Designing a minibinder against a Micrococcales tail terminator

The starting design was a 72-residue minibinder that laid its β-strands and their connecting loops across a β-sheet of the target, a tail terminator protein from Micrococcales. All structures and effects on binding described here are a prediction model's estimates, and none was measured.

Target sequence: MGFTSDLLTGLAEHLTGAGIGLTWRPTGLYTADETGILLQTVPTTPDRVVVLTPYPVTAGARSDVVQGVQVRCRAAPGSPTPVLDLDDAIYAVLHGAENLRLGTVVVAHIWRSSATPLGPDQNRRHETSSNYYLTTAHPSAHVTD

Starting binder: HYKIEEIIKIAELEPTTSNGTTYREILFEVIVNGRKLPVNFFISEEGDAFHNVEVDDEEVKELIFEALKRHV

Predicted starting complex, target first:
Amino acid sequence: MGFTSDLLTGLAEHLTGAGIGLTWRPTGLYTADETGILLQTVPTTPDRVVVLTPYPVTAGARSDVVQGVQVRCRAAPGSPTPVLDLDDAIYAVLHGAENLRLGTVVVAHIWRSSATPLGPDQNRRHETSSNYYLTTAHPSAHVTD
Amino acid sequence: HYKIEEIIKIAELEPTTSNGTTYREILFEVIVNGRKLPVNFFISEEGDAFHNVEVDDEEVKELIFEALKRHV
């Protein structure tokens, strides 16, 4: 069990529990009617997805670790506004959250560092790329308590 | 005026496709007059580019954009 995997799974569960219409299935297999959360991989189907991709951010001088997570949203073919609404709904859940437990990881603070509309893909599905910074305590063999 | 003090590459994410063009998506932190500004930078193989940074001053936005184009 790894820190990043646990954090991402916890984040997916948190978003699902927020009542904004997202589904998390560990299998990554979704029906056309779902808006599915996936880790790292942008799938061909379903049309509506939220893809979470982790990346490290420079650690601070203290024990705190800033974890980056890209939240990539894609909506059904057509209008550009549904993907913006999805991005906004996720922002309302995550931005400014404090002292949140995601899996076994305690996240002191979450904020959105950027949000960029990407326009449509080849199948007329509009996307966004939003990036969140999560301040966490990352356990290490060299750090006790 | 405004001075780019430091450009730090944070990460390079999976490429994205917009309107048939594939862009590299690169995350930077740019330090301008002592402030750390996170910037999402996109650039294609052909050199088409755009960025996103949350500042109100268009002159600062353009300064950062041009600096990142040269940096990459």

On one side of the interface, the binder's I10, A11, L13 and L27 gathered around the target's Y55. In the middle, the binder's E25 hydrogen-bonded to target Q70 and S129. On the other side, the binder's T16, S18, N19, P38, N40, F42 and N52 followed the target strand from S113 to P120. Each design below was made from the template, meaning the best design up to that point, and compared with it. All substitutions are in the binder.

1. I10M+T17L+N19G. The binder's I10 had rested on target Y55 and V57, T17 had grazed P120 and D121, and N19 had lain against P120, backbone bonded to backbone. The design ranked lower, and no reliable pose emerged. Glycine may have loosened the loop, or flexible methionine may have fitted less well than isoleucine, but the three effects could not be separated.

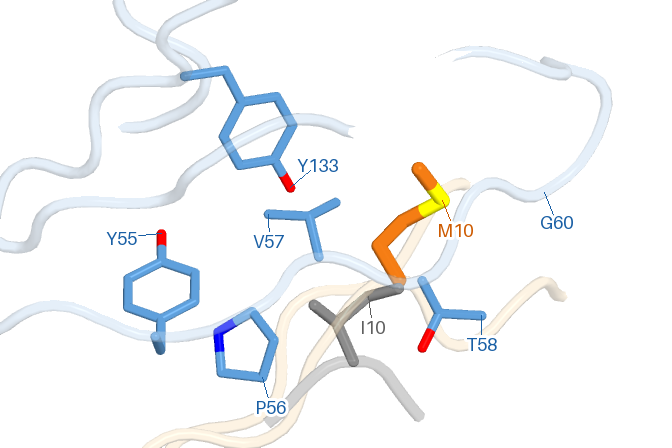
I10M near target Y55, V57 and T58, with the old side chain in gray, the new one in orange and target residues in blue. Dashes in these pictures mark polar contacts in a single prediction; the discussion ignores those that don't recur across predictions.

2. E14K+F42L. The binder's E14 had only brushed target R72, while F42 had covered T116 and L118. Predicted affinity decreased, and the binding mode became uncertain. Lysine would bring a positive charge near an arginine and leucine would cover less surface than a phenyl ring, so either could have been responsible.

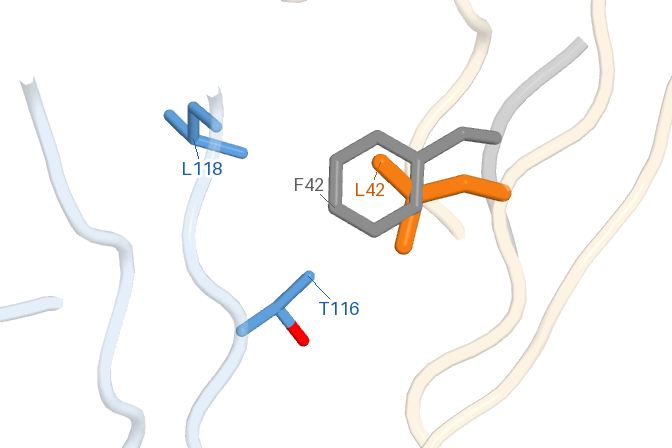
F42L beside target T116 and L118.

3. N19T+L27Y+N40L. In the template, N19 had met target P120, L27 had packed against Y55 and N131, and N40 had hydrogen-bonded to S114. This design ranked far lower and could not be placed with confidence. Leucine cannot make the side-chain hydrogen bond that N40 made, and tyrosine may have been too bulky at position 27, though neither was tested alone.

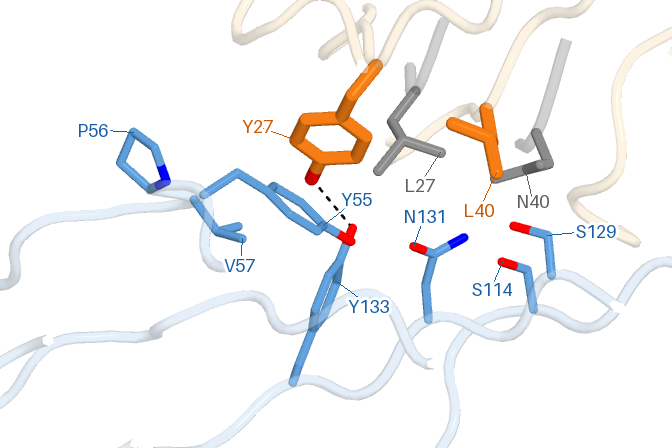
L27Y and N40L, with target Y55, S114 and N131 among the surrounding residues.

4. N52I. The binder's N52 had sat against target T116, hydrogen-bonding both to it and to the backbone of A115. With this one substitution the binder was predicted to bind much more weakly, and it had no dependable pose. The likely cost was the loss of the amide, since isoleucine offers those polar groups no partner.

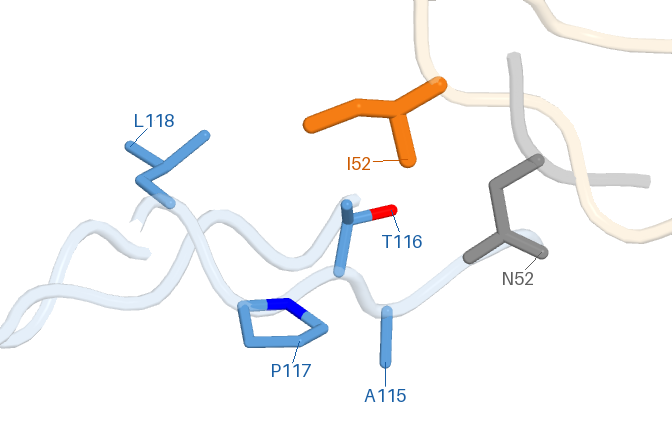
N52I next to target A115 and T116.

5. L13F+T17D+E25R. The binder's L13 had contacted target Y55 and Q70, T17 had lain at the fringe near P120 and D121, and E25 had bonded to Q70 and S129. Predicted affinity fell sharply, leaving no trustworthy complex to inspect. Plausible causes included crowding by phenylalanine, an aspartate near the target's D121, and a long, positive arginine near its R72.

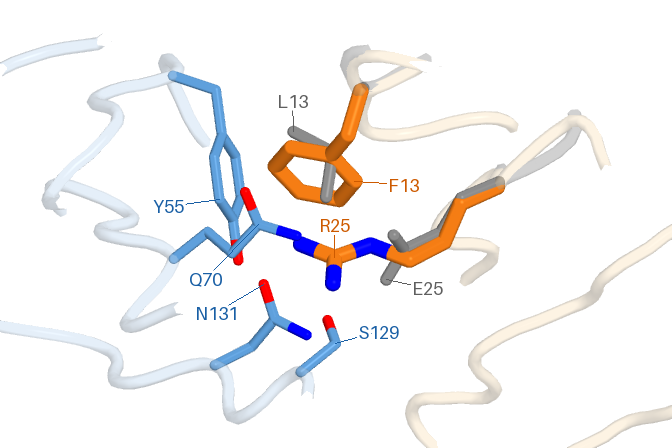
E25R and L13F near target Y55, Q70, S129 and N131, with the variant laid onto the earlier design's pose.

6. T16V+S18T+E25Y. The binder's T16 had hydrogen-bonded to target R72 and leaned on L118, S18 had bonded to the L118 backbone, and E25 to Q70 and S129. The design ranked higher and became the template. V16 gave up the bond to R72 but stayed on L118, and T18 reached the backbone of both L118 and P120. Y25 lay against S129 and hydrogen-bonded to it and to N131. Elsewhere, the binder's P38 gained contact with S114, while N19 lost its backbone bond to P120, L27 its contact with N131, and N52 its bond to A115. Valine and threonine both suit a β-strand, and tyrosine combines a broad packing surface with a hydroxyl, which may explain the net gain. The credit belonged to the set as a whole.

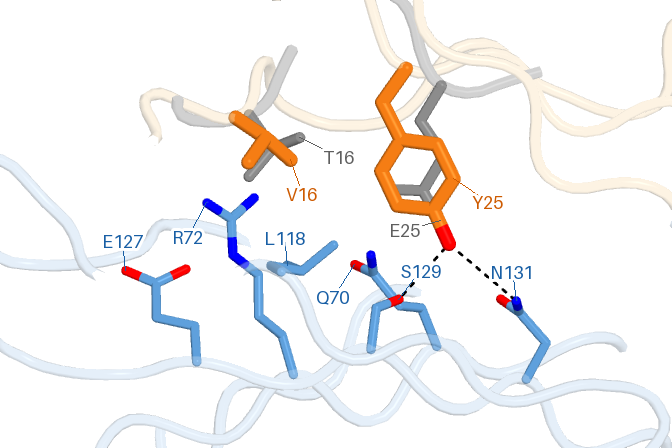
E25Y and T16V facing target Q70, R72, L118, S129 and N131.

7. L27D+E54D. The binder's L27 had packed against target Y55, and E54 had made only glancing contact with A115. The pair ranked far lower, with no convincing pose. I would suspect L27D, which put a short, charged group where a hydrophobic one had met an aromatic ring, although E54D could not be excluded.

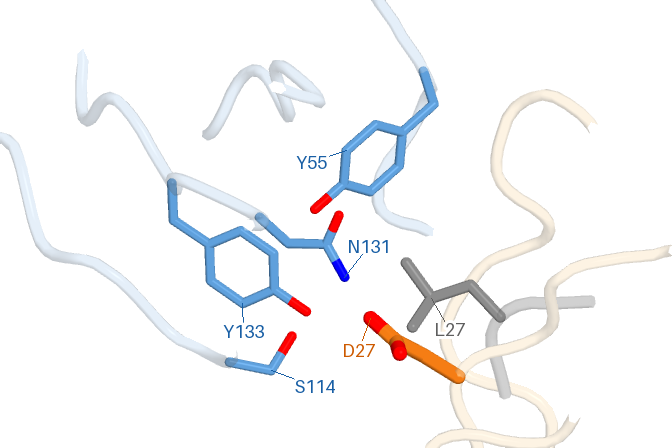
L27D near target Y55 and N131.

8. E46D+H71Y. Neither the binder's loop residue E46 nor its helix residue H71 had touched the target consistently. Predicted affinity increased, and both substitutions were carried forward. The new side chains also stayed clear of the target, though the binder's E29 gained a hydrogen bond to target Y133. The contacts did not explain how this came about, and any effect was presumably indirect.

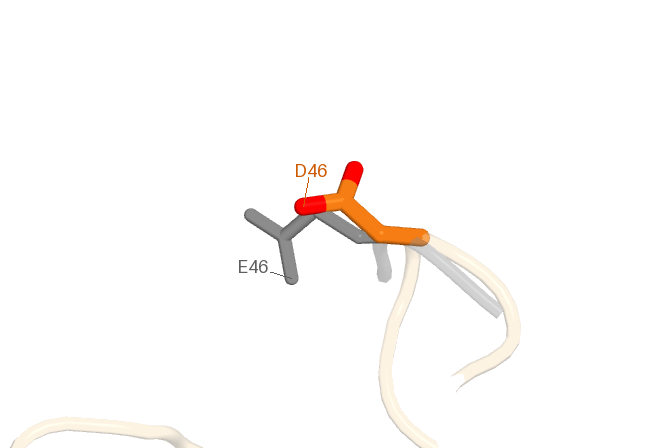
E46D, with no target residue close enough to be drawn.

9. T18S+Y25Q+N52H. The binder's T18 had bonded to the backbone of target L118 and P120, Y25 had engaged S129 and N131, and N52 had rested on T116. The result was predicted to bind more weakly. S18 kept only the bond to L118, and Q25 bonded to Q70 and S129, much as the original glutamate had. H52 spread across S114, A115 and T116 and bonded to the A115 backbone. The binder's N19 returned to P120 and P38 traded S114 for Y133, while N40 lost its contact with T116 and its bond to N131. The new contacts apparently did not make up for those lost, perhaps especially the ones to N131.

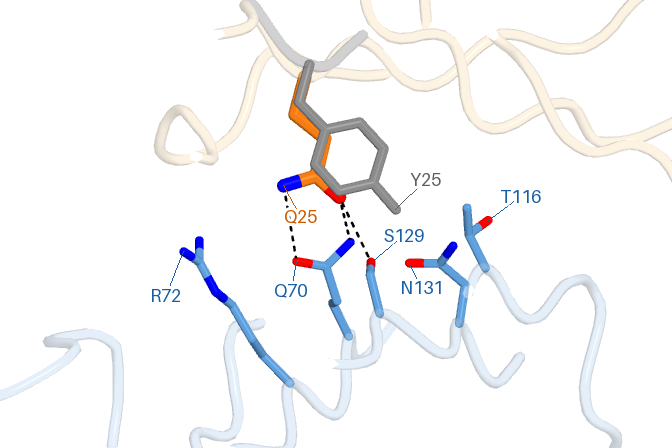
Y25Q among target Q70, S129 and N131.

10. P15K+Y25I. The binder's P15 had lightly touched target R72, and Y25 had both packed and hydrogen-bonded at S129, with a further bond to N131. The ranking dropped steeply, and the pose was unresolved. Isoleucine lacks tyrosine's reach and hydroxyl, while lysine would remove proline's restraint on the loop and add positive charge near R72. Both could have contributed.

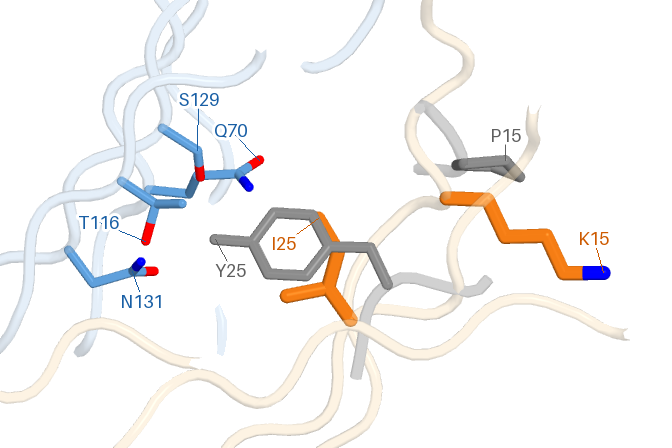
Y25I and P15K, with target Q70, S129 and N131 in view.

11. N40D. The binder's N40 had hydrogen-bonded to target S114 and N131 and lain against T116. This design was predicted to bind much more tightly and took over as the template. D40 hydrogen-bonded to S114, T116 and N131 together, and the binder's N52 recovered its bonds to T116 and the A115 backbone. Contacts from binder T17 to target Q122 and from P38 to S114 disappeared. Aspartate is nearly the same shape as asparagine but a stronger hydrogen-bond acceptor, which probably suited this cluster of hydroxyl and amide donors. As the only substitution, it could be credited with the gain.

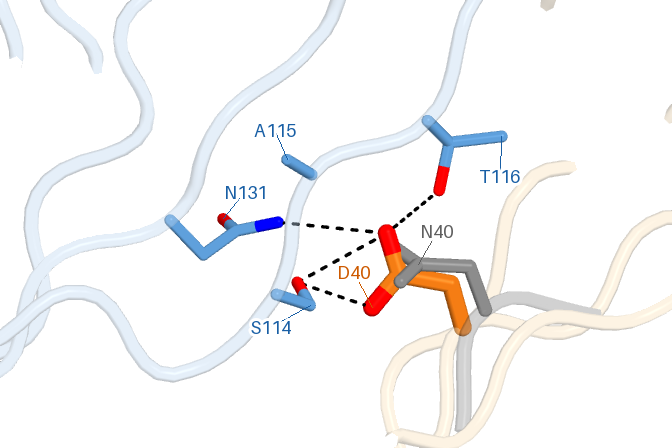
N40D amid target S114, T116 and N131.

12. L13M+E14V+E29V. The binder's L13 had packed against target Y55 and Q70, the backbone of E14 had bonded to R72, and E29 had bonded to Y133. A large decrease in predicted affinity followed, with no well-defined pose. Valine at 29 could not keep the bond to Y133, and the other two substitutions may have reshaped the loop that met Y55 and R72.

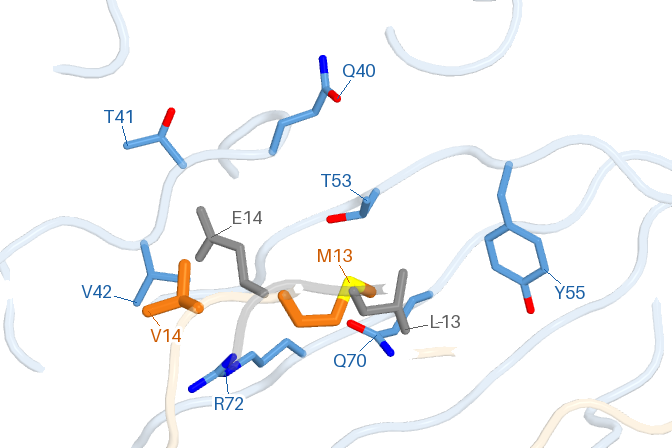
L13M and E14V near target Y55, Q70 and R72.

13. E29L. The binder's E29 had hydrogen-bonded to target Y133. The design ranked lower. Leucine merely skimmed T58 and Y133, so it seems to have given up a polar interaction without finding useful packing in return.

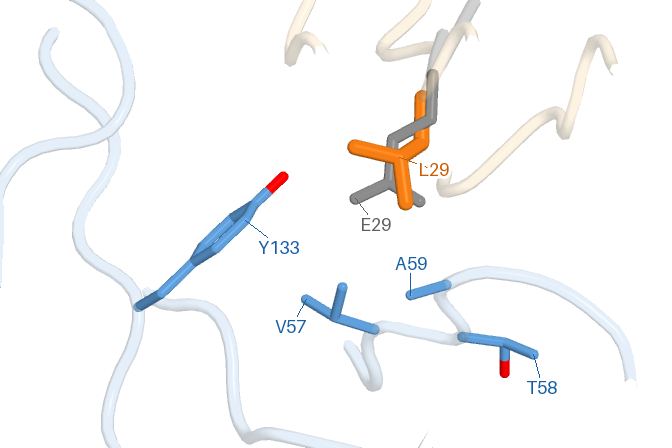
E29L beside target T58 and Y133.

14. I10M+V16E. The binder's I10 had rested on target Y55, and V16 on L118. Predicted binding weakened, and the binder shifted on the target. M10 now packed against V57 and made a backbone hydrogen bond with T58. E16 formed a salt bridge with R72 but also came close to the target's like-charged E127. The backbone bonds from binder E14 and P15 to R72 were lost, as was the bond from T18 to L118. The salt bridge apparently did not pay for the repulsion and lost contacts, though either substitution could have driven the shift.

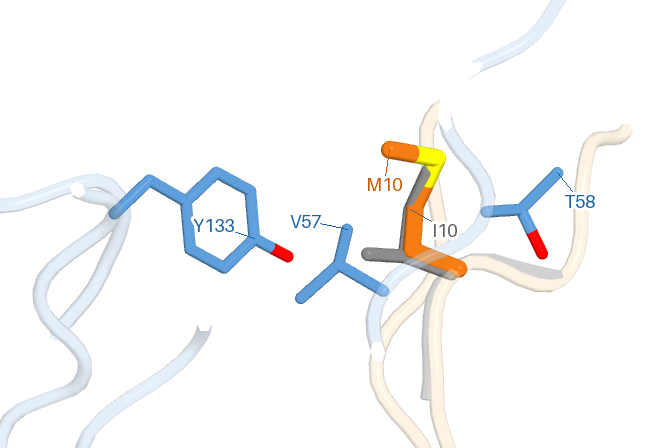
I10M near target V57, T58 and Y133, with the old binder laid onto the new pose.

15. T18S+L27P+E62K. The binder's T18 had held the backbone of target L118 and P120, L27 had contacted Y55 and N131, and E62, on the helix, had had no lasting target contact. This combination ranked much lower and gave no credible pose. Proline was the most likely culprit, as it lacks a backbone NH and tends to disrupt a strand, but it was not tested separately.

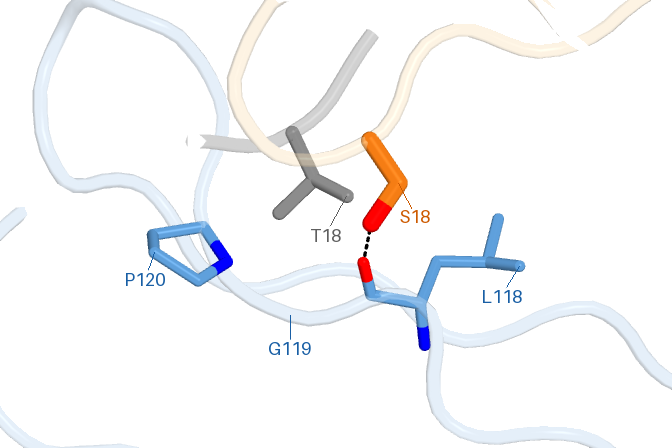
T18S alongside target L118, G119 and P120.

16. T18S+E29L+D40Q. The binder's T18 had bonded to the backbone of target L118 and P120, E29 to Y133, and D40 to S114, T116 and N131. Predicted affinity decreased greatly, and the binder's placement was uncertain. E29L had already been unfavorable alone. The steeper fall here suggested a further cost, plausibly from a longer, neutral glutamine fitting poorly in the aspartate's site, with T18S perhaps adding to it.

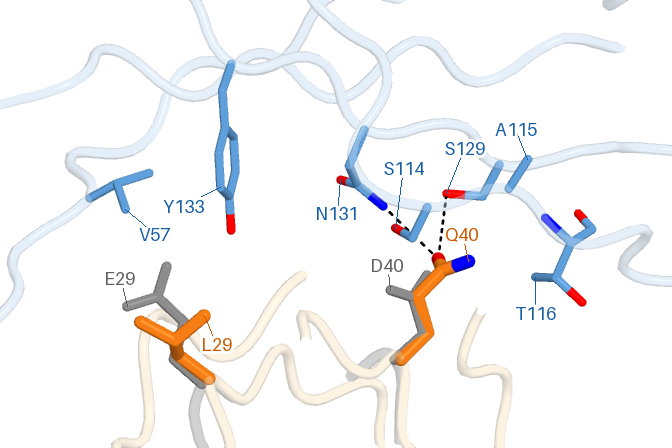
D40Q and E29L, with target S114, T116, N131 and Y133 around them.

The best design overall was design 11, which carried T16V+S18T+E25Y+N40D+E46D+H71Y. It ranked far higher than the starting design, and its interface was predicted with confidence.

Final binder: HYKIEEIIKIAELEPVTTNGTTYRYILFEVIVNGRKLPVDFFISEDGDAFHNVEVDDEEVKELIFEALKRYV

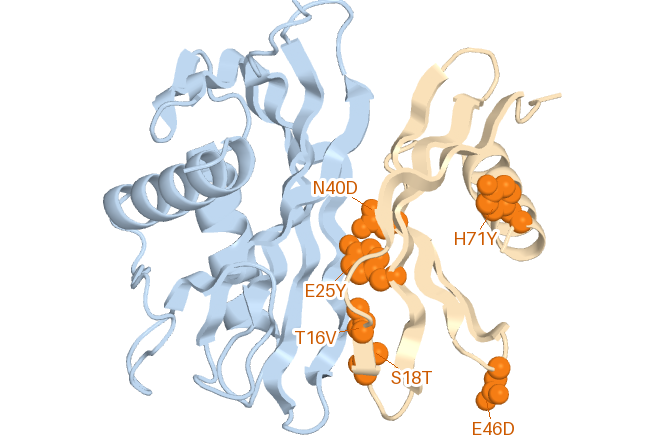
The whole final complex, with the target in pale blue, the binder in pale orange and the side chains that differ from the start as orange spheres.

On this target, the predictions favor short, well-placed polar groups on the sheet, flanked by hydrophobic packing. The clearest preferences, each shown by a single substitution, are at binder positions 40, 52 and 29: aspartate at 40 for target S114, T116 and N131, asparagine at 52 for A115 and T116, and glutamate at 29 for Y133. Aliphatic replacements at these positions always ranked lower, alone or in combination.

The other preferences rest on combined substitutions and are less certain. The predictions favor tyrosine at binder position 25 against target S129 and N131, and threonine at 18 along the backbone of L118 and P120. They also favor keeping the binder's I10, A11, L13 and L27 around target Y55, V16 and F42 over L118, and the E14–P15 backbone against R72. They argue against aspartate, proline or tyrosine at binder position 27, glutamine at 40, positive charge near target R72, and an acid at 16 that reaches R72 only by also approaching E127.